Reading an Interface One Mutation at a Time: A Nanobody against an Antibiotic Biosynthesis Monooxygenase

The target is an antibiotic biosynthesis monooxygenase from Alphaproteobacteria, and the binder is a nanobody, a single antibody domain that touches its target mainly through three loops, CDR1, CDR2 and CDR3. The two sequences come first.

Target sequence: MFTRTALFEGKILEGQEDAFFSAVEERLLPIWQRLPRAQNVRLYRPVRRDADAPEIFLVLEIDYPSIEAIEEAMASPERELAKSAHEAIMSMYEGRHYHLVSRRLADARPSD
Starting nanobody sequence: EVQLVESGGGLVQAGGSLRLSCVASGITNGGEFAAWYRQPPGNERDWVATIDPYNTHYADSVKGRFTVSRDNAKNTLYLQMNSLEPEDTATYYCWDLFTKIWGQGTLVTVSS

The predicted pose of the binder on its target:
């Protein structure tokens, strides 16, 4: 099990925070949910960070069964649509986004 | 059965225009999130344009010359191609996010 994580670092422009998250949920999430081989899609709005941590304002996590599945998704027409839709909302924030691909080591539940 | 059928291809002289159609049948709202791709003879399939309910995007090579649009009442996606060049010669395909179906293609030949 692998997760491809997108981290959006920077700032949403003043006055556009509600519009930005509405646009992500209405315009991007429907495409992200249909990426080939995706098993789960999780979207997070960070609410707190350590003082010296990067200013992350959006986190997207997509689970895949393998690295090959991620490569298939990245070469797909669904991904091309997602890129186009994301370009349309880039004016609402300043910054950059980048990805981390992680292999799941554990999926443990809390004791008690 | 769900189908996408492209039409409107043909032979045209450089500088001419063509309008391609892609009719979606067997589904409601087909083509709302959609794309046009093209495959030049002996080459790989290339992205041409995307459309969703909010915006359109174009490959640099066709920007300003091609326009993608949709008629919701007819469940039909269009590609208006103006100022055609010999490099635009290809089989053109439409694709739909909802069904993940490709059409069978329509051939466009642009003569010099």
């Amino acid at each position: 099990m692998f997760t491809r994580t997108a981290l959006f670092e920077g700032k949403i422009l003043e006055g556009q925070e509600d519009a930005f998250f509405s646009a992500v949920e209405e315009r991007l999430l429907p495409i992200w949910q249909r990426l080939p081989r995706a098993q789960n899609v999780r979207l997070y709005r960070p609410v707190r960070r350590d003082a010296d941590a990067p200013e992350i304002f959006l986190v997207l996590e997509i689970d895949y069964p393998s690295i090959e599945a991620i490569e298939e998704a990245m070469a797909s027409p669904e991904r091309e649509l997602a890129k186009s839709a994301h370009e349309a909302i880039m004016s609402m924030y300043e910054g950059r986004h980048y990805h981390l691909v992680s292999r799941r080591l554990a999926d443990a539940r809390p004791s008690d | 059965e769900v189908q996408l059928v492209e039409s409107g291809g043909g032979l045209v002289q450089a500088g001419g225009s063509l309008r391609l159609s892609c009719v979606a049948s067997g589904i409601t709202n087909g083509g709302e999130f959609a794309a046009w791709y093209r495959q030049p003879p002996g080459n790989e399939r290339d992205w041409v344009a995307t459309i969703d309910p909010y915006n359109t995007h174009y490959a640099d090579s066709v920007k300003g010359r091609f326009t993608v649009s949709r008629d919701n009442a007819k469940n039909t996606l269009y590609l208006q191609m103006n100022s055609l060049e010999p490099e635009d010669t290809a089989t053109y395909y439409c694709w739909d996010l909802f069904t993940k179906i490709w059409g069978q293609g329509t051939l466009v030949t642009v003569s010099s």

Residues are numbered sequentially along each chain as shown, not by an antibody numbering scheme. The structures and outcomes below all come from computation, not measurement; they are likely, but nobody has verified them.

The site on the target is built mostly from helices. One stretch supplies Glu26, Arg27, Pro30, Ile31 and Arg34; another supplies Pro77, Glu78, Glu80, Leu81, Ser84, Ala85 and Ala88. Greasy patches therefore lie beside charged residues of both signs. In the starting model, binder Phe33 in CDR1 packed against target Ile31. In CDR2, Thr50 hydrogen-bonded to Ser84, Tyr54 lay on Arg27, and His57 met Ser84 and Glu87. In CDR3, Trp95 and Leu97 covered the area around Leu81, Phe98 lay on Arg34, and Lys100 formed a salt bridge with Glu78. Framework residues Tyr37 and Trp102 touched Pro77, while Trp47 touched Glu80. Each trial was compared with the current lead, which at first was the starting design.

Trial 1 was F98Y, in CDR3. The calculation rated it about equal to the current lead, which stayed in place. Phe98 packed on target Arg34, and Tyr98 did the same. Both are aromatic side chains of similar size, which probably explains why so little changed.

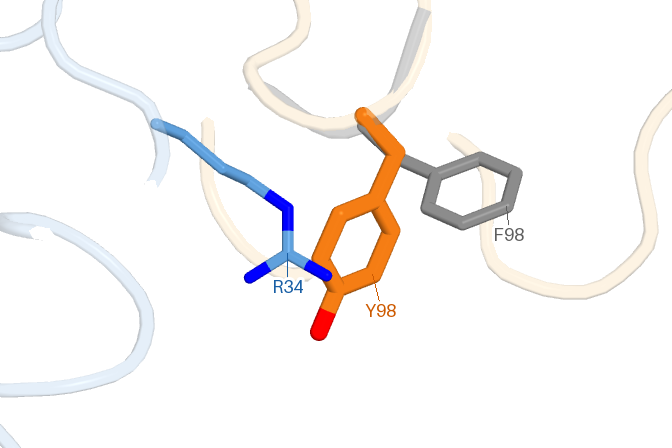
Close-up of F98Y beside target Arg34, with the old side chain in gray, the new one in orange and the target residue in blue. In every panel, a dashed line is a polar contact in that particular model; the discussion ignores those that don't recur across predictions.

Trial 2 was Y54K, in CDR2. It was strongly disfavored by the calculation, and the lead was kept. Tyr54 had packed on target Arg27, whereas Lys54 hardly met it. Lysine and arginine are both positively charged, so repulsion is a likely reason. Asp52 of the binder gained a salt bridge with Arg27, and Phe33 and Thr50 gained packing, but these did not rescue the prediction.

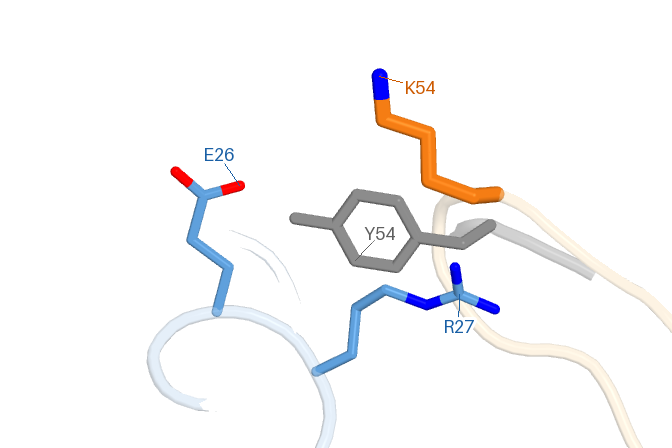
Close-up of Y54K, with target residues Glu26 and Arg27.

Trial 3 was F33Y, in CDR1. It was a better predicted binder and became the current lead. Phe33 had packed on target Ile31, and Tyr33 packed there too. The change adds one hydroxyl group to the ring, but the listed contacts are the same before and after, so they do not explain the gain.

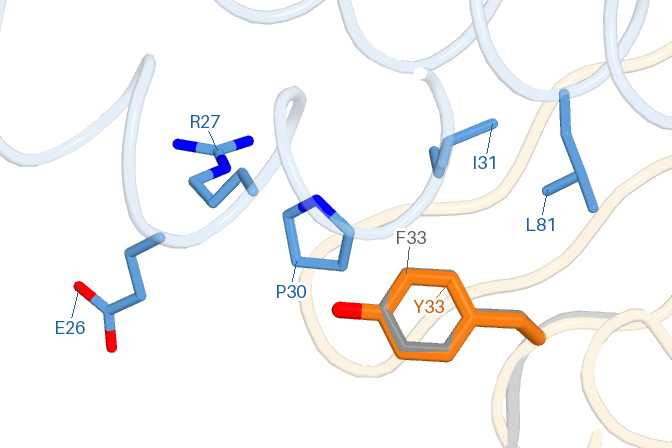
Close-up of F33Y, with target residues Glu26, Arg27, Pro30, Ile31 and Leu81.

Trial 4 was L97F, in CDR3. It was predicted to weaken binding, and the lead with Tyr33 remained. Leu97 packed on target Ile31, Arg34, Glu78 and Leu81, and Phe97 still reached all four. Around it, though, Thr50 lost its packing on Glu80, Trp95 lost Leu81, and Phe98 exchanged packing on Arg34 for a backbone hydrogen bond to it. The larger ring may have disturbed its neighbors.

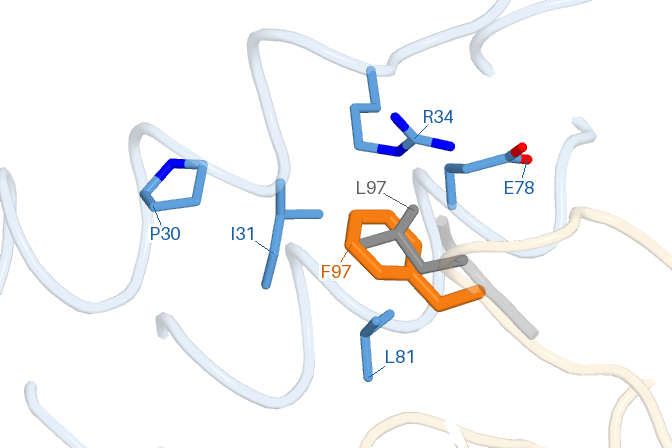
Close-up of L97F, with target residues Pro30, Ile31, Arg34, Glu78 and Leu81.

Trial 5 was Y33G, in CDR1. It was far inferior by the score and was not carried forward. Tyr33 had packed on target Ile31; Gly33 had only a faint contact with Leu81. Glycine has no side chain to fill the space, the likely reason for the drop. Leu97 also lost Ile31, and Thr50 and Trp95 each lost a packing contact.

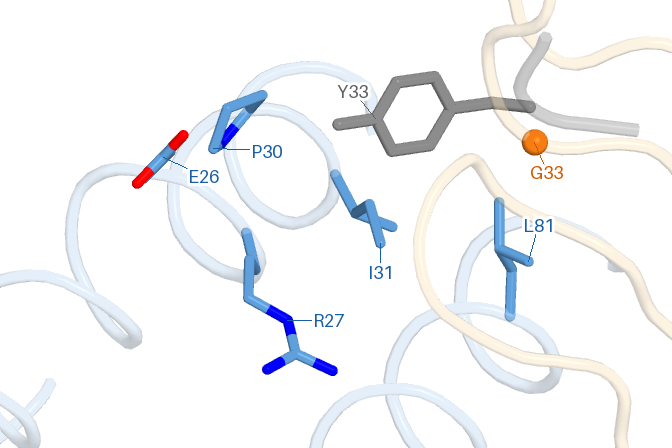
Close-up of Y33G, with target residues Glu26, Arg27, Pro30, Ile31 and Leu81.

Trial 6 was Y54D, in CDR2. The mutation was expected to reduce affinity greatly, so the lead did not change. In the current lead, Tyr54 packed on target Glu26 and Arg27 and hydrogen-bonded to Glu26. Asp54 formed a salt bridge with Arg27 but lost both contacts with Glu26. Two negative charges near each other are unfavorable, and the new salt bridge apparently did not make up for the lost aromatic ring.

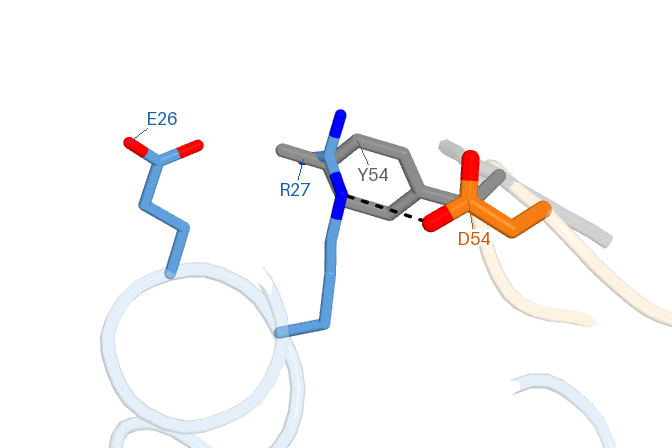
Close-up of Y54D, with target residues Glu26 and Arg27.

Trial 7 was Y33N, in CDR1. It was a much poorer predicted binder, and Tyr33 was retained. Asn33 packed on target Leu81 instead of Ile31. Leu97 and Phe98 gained backbone hydrogen bonds to Arg34, while Phe98 lost its packing there. Asparagine is small and polar, and probably a weak substitute for an aromatic ring against a greasy surface.

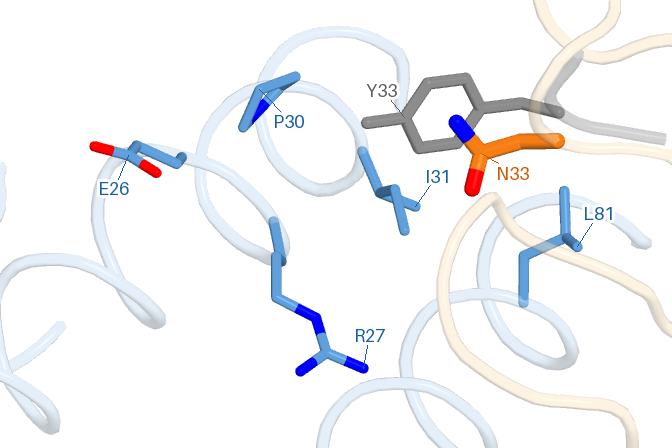
Close-up of Y33N, with target residues Glu26, Arg27, Pro30, Ile31 and Leu81.

Trial 8 combined Y33F in CDR1 with F98L in CDR3. The pair was disfavored by the calculation, and the lead stood. Phe33 still packed on target Ile31 and Leu98 still packed on Arg34, so the contacts do not account for the loss. Y33F simply reverses the mutation of trial 3, which suggests that it contributed; the share due to F98L is unknown.

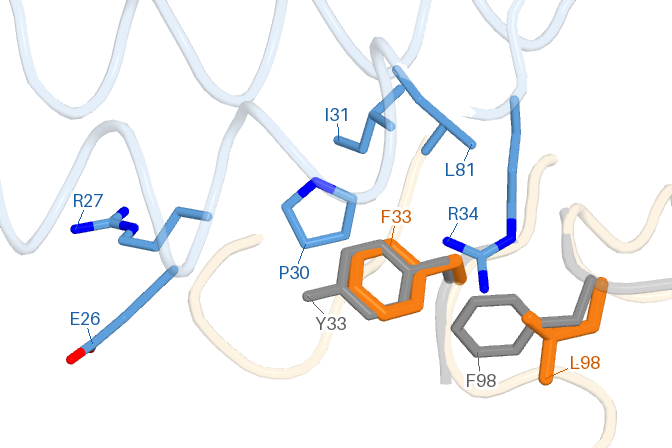
Close-up of Y33F and F98L, with target residues Glu26, Arg27, Pro30, Ile31, Arg34 and Leu81.

Trial 9 was L97R, in CDR3. It was predicted to weaken binding severely and was left behind. Leu97 had packed on target Ile31, Arg34, Glu78 and Leu81. With Arg97 the model settled on no reliable placement, so there are no new contacts to read. A positive charge brought near Arg34 and greasy residues is a plausible cause.

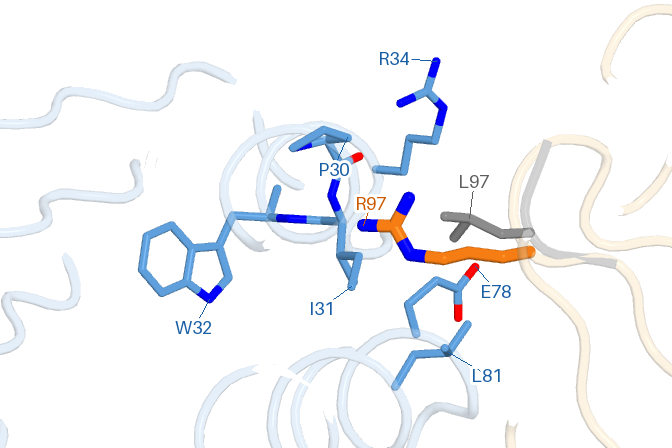
Close-up of L97R, with the variant laid onto the earlier design's pose and target residues Pro30, Ile31, Trp32, Arg34, Glu78 and Leu81.

Trial 10 combined Y33L and A34V in CDR1 with D52S in CDR2. The set was far inferior by the score, and the lead was unchanged. Before it, Tyr33 packed on target Ile31, while Ala34 and Asp52 made only faint contacts with Leu81 and Ala85. The variant had no dependable modelled position, and the three mutations cannot be separated. Losing the aromatic ring at position 33 may have contributed.

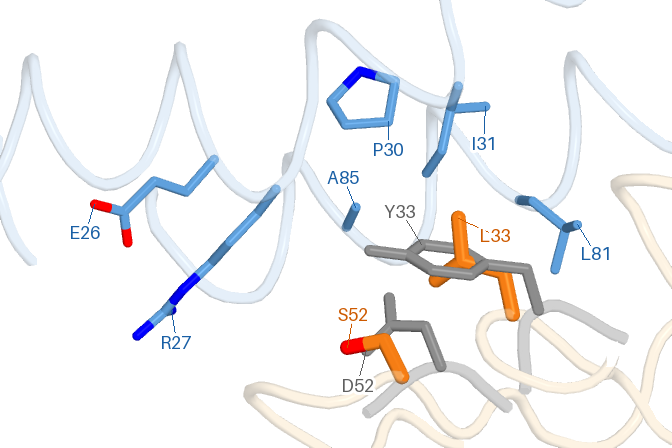
Close-up of Y33L and D52S, with target residues Glu26, Arg27, Pro30, Ile31, Leu81 and Ala85.

Trial 11 was T50V, in CDR2. It was expected to reduce affinity greatly, and Thr50 was kept. Thr50 packed on target Glu80 and Leu81 and hydrogen-bonded to Ser84. Val50 packed on Pro77 and Leu81, without that hydrogen bond, and the whole binder shifted in the model. Valine is close to threonine in size but has no hydroxyl, so the missing polar contact is the likely problem.

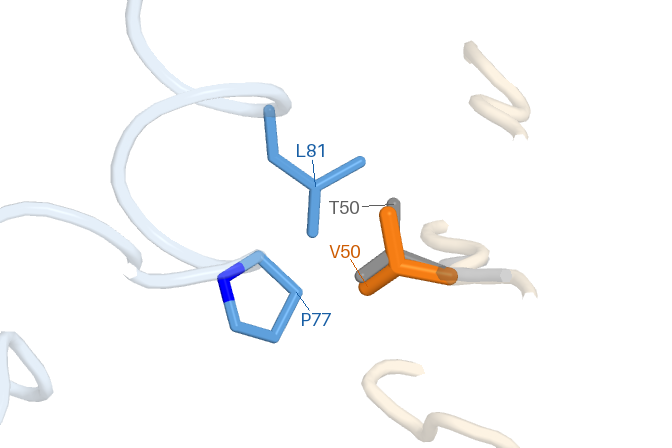
Close-up of T50V, with the old binder laid onto the new pose and target residues Pro77 and Leu81.

Trial 12 combined D52W in CDR2 with L97W in CDR3. The pair was a much poorer predicted binder, and the lead held. Asp52 had only grazed target Ala85, whereas Leu97 sat among Ile31, Arg34, Glu78 and Leu81. No trustworthy pose emerged. Bulk at position 97 may be at fault, as with Phe97, but D52W could also have done harm.

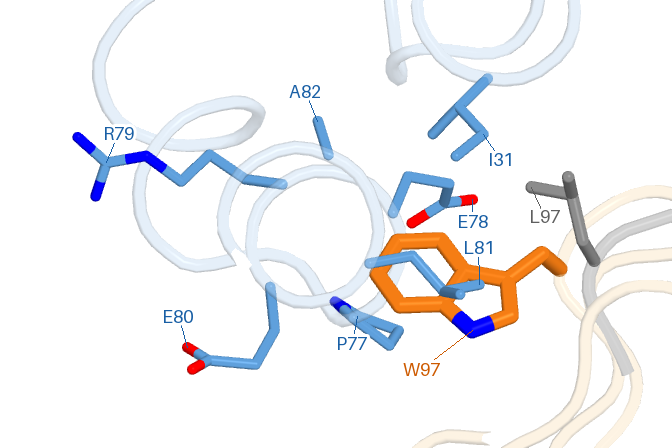
Close-up of L97W, with the variant laid onto the earlier design's pose and target residues Ile31, Pro77, Glu78, Arg79, Glu80, Leu81 and Ala82.

Trial 13 combined H57G in CDR2 with F98Y in CDR3. The pair was predicted to strengthen binding, and the current lead now carried Tyr33, Gly57 and Tyr98. His57 had packed on target Ser84 and Glu87 and hydrogen-bonded to Glu87; Gly57 kept only a slight contact with Ser84. Tyr98 packed on Arg34 as Phe98 had. Fewer contacts do not explain a gain. F98Y alone had made little difference in the starting design, which hints at H57G, but the two were not separated here.

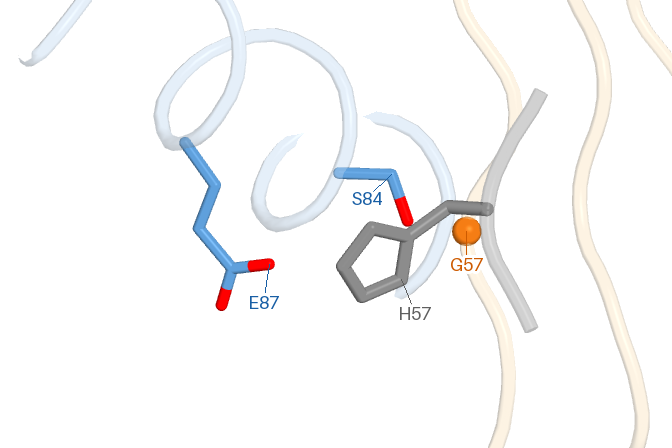
Close-up of H57G, with target residues Ser84 and Glu87.

Trial 14 combined D52W and N55E in CDR2 with Y98W in CDR3. The calculation strongly disfavored the set, and the lead was kept. Trp52 gained packing on target Leu81, Ser84 and Ala85, Glu55 stayed on Ala88, and Trp98 stayed on Arg34 with an added backbone hydrogen bond. Meanwhile Thr50 lost Glu80, and Tyr54 lost its contacts with Glu26. Added bulk may have disturbed CDR2, though no single mutation can be blamed.

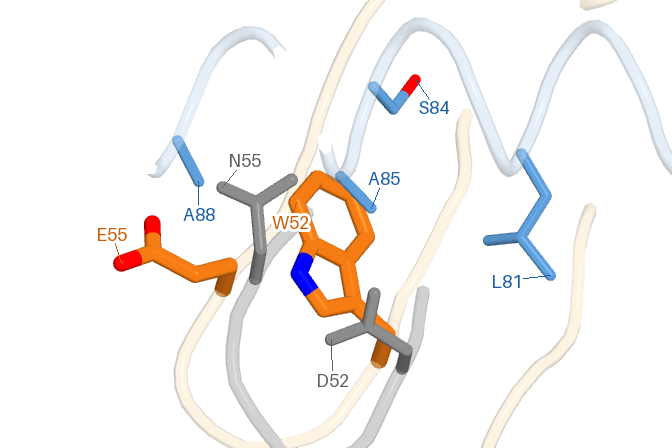
Close-up of D52W and N55E, with target residues Leu81, Ser84, Ala85 and Ala88.

Trial 15 combined Y54V in CDR2 with L97N in CDR3. It was predicted to weaken binding by a large margin and was not adopted. Tyr54 had served target Glu26 and Arg27, and Leu97 the patch around Ile31 and Leu81. The variant could not be placed with confidence. One mutation removes an aromatic ring and the other puts a polar group in a greasy spot; either could be responsible.

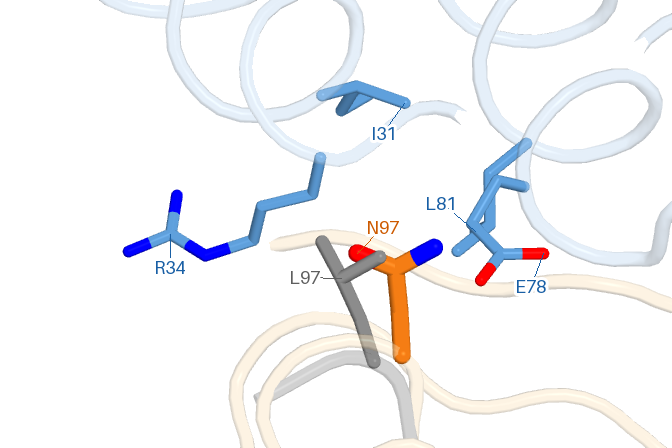
Close-up of L97N, with the variant laid onto the earlier design's pose and target residues Ile31, Arg34, Glu78 and Leu81.

Trial 16 combined W95I and L97Y, both in CDR3. The pair was far inferior by the score, so the lead survived. Trp95 had packed on target Pro77, Glu78 and Leu81, next to the area covered by Leu97. Again the model gave no clear pose. Isoleucine covers less surface than tryptophan, and tyrosine is bulkier than leucine, but their effects cannot be divided.

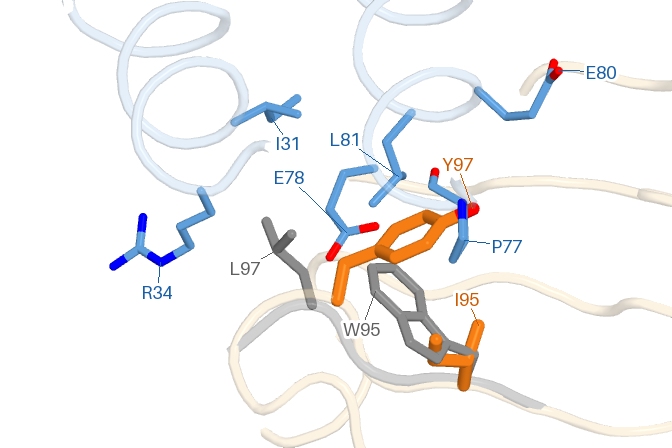
Close-up of L97Y and W95I, with the variant laid onto the earlier design's pose and target residues Ile31, Arg34, Pro77, Glu78, Glu80 and Leu81.

Trial 17 combined G31F and E32Q in CDR1 with Y54W in CDR2. The set was expected to enhance affinity and became the current lead. Trp54 kept the packing on target Glu26 and Arg27 but lost the hydrogen bond to Glu26. Positions 31 and 32 had no steady target contact before or after. Tyr33 gained a hydrogen bond to the backbone of Arg27 and packing on Leu81. The large aromatic Trp54 suits this spot, but the gain belongs to the three mutations together.

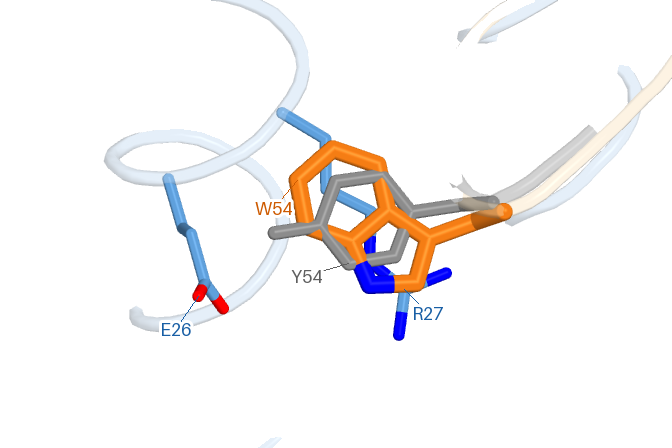
Close-up of Y54W, with target residues Glu26 and Arg27.

Trial 18 combined T50V and G57Y, both in CDR2. The pair was a far poorer predicted binder, and the lead was retained. Tyr57 gained a hydrogen bond to target Arg27 and packing on Ser84, Ala85 and Ala88. Val50, however, lost Glu80 and the hydrogen bond to Ser84, while Tyr33 lost its newer contacts with Arg27 and Leu81. T50V had also failed alone, so it probably weighed heavily here; the effect of G57Y remains open.

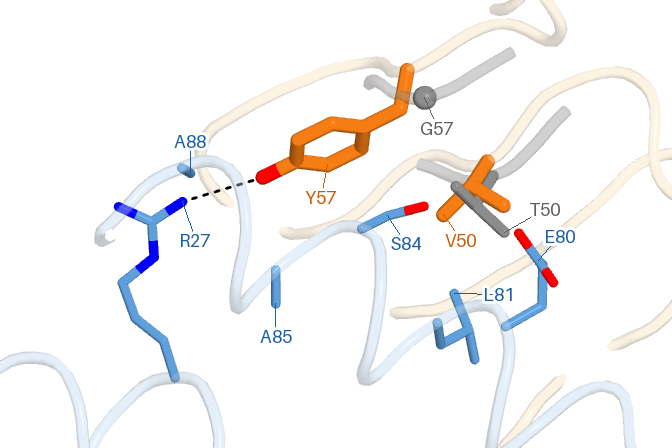
Close-up of T50V and G57Y, with target residues Arg27, Glu80, Leu81, Ser84, Ala85 and Ala88.

The best design overall was the one from trial 17. It differs from the start by G31F, E32Q, F33Y, Y54W, H57G and F98Y, and is predicted to bind far better than the starting design.

Final nanobody sequence: EVQLVESGGGLVQAGGSLRLSCVASGITNGFQYAAWYRQPPGNERDWVATIDPWNTGYADSVKGRFTVSRDNAKNTLYLQMNSLEPEDTATYYCWDLYTKIWGQGTLVTVSS

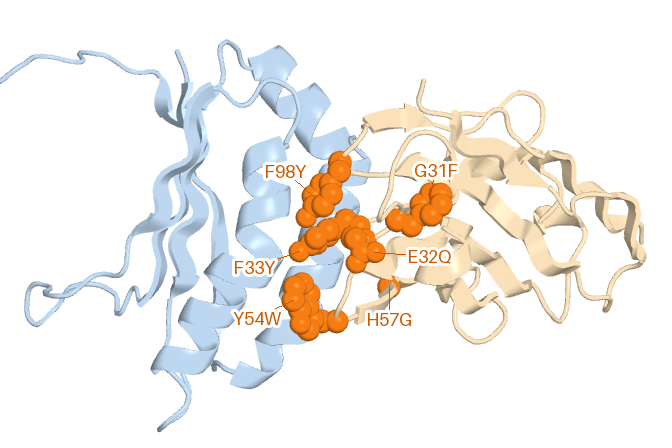
The whole final complex, with the target in pale blue, the binder in pale orange and the side chains that differ from the start as orange spheres.

What does this target want from a binder? The predictions favor tyrosine at position 33, against target Ile31; phenylalanine was somewhat poorer, and glycine and asparagine much poorer. Position 50 favors threonine, whose hydrogen bond to Ser84 valine could not replace. Position 54 favors a large aromatic side chain over Glu26 and Arg27: lysine and aspartate each failed alone, while tryptophan appeared in a successful combination. Position 97 favors leucine among Ile31, Arg34, Glu78 and Leu81. Phenylalanine was worse there and arginine much worse, and asparagine, tyrosine and tryptophan appeared only in failed combinations.

Other positions deserve more caution. An aromatic residue at position 98 suits Arg34, with phenylalanine and tyrosine nearly equal. Glycine at 57 was part of a gain, but its own effect was never isolated. Trp95 is worth keeping, since its one replacement came in a failed pair. Lys100, with its salt bridge to Glu78, and the framework contacts of Tyr37, Trp47 and Trp102 were never varied, so their importance is only inferred. The things to avoid are a charge in place of the aromatic at 54, a small side chain at 33, a bulky or charged one at 97, and the loss of the hydroxyl at 50. A new contact, even a salt bridge, is no guarantee of a better predicted binder.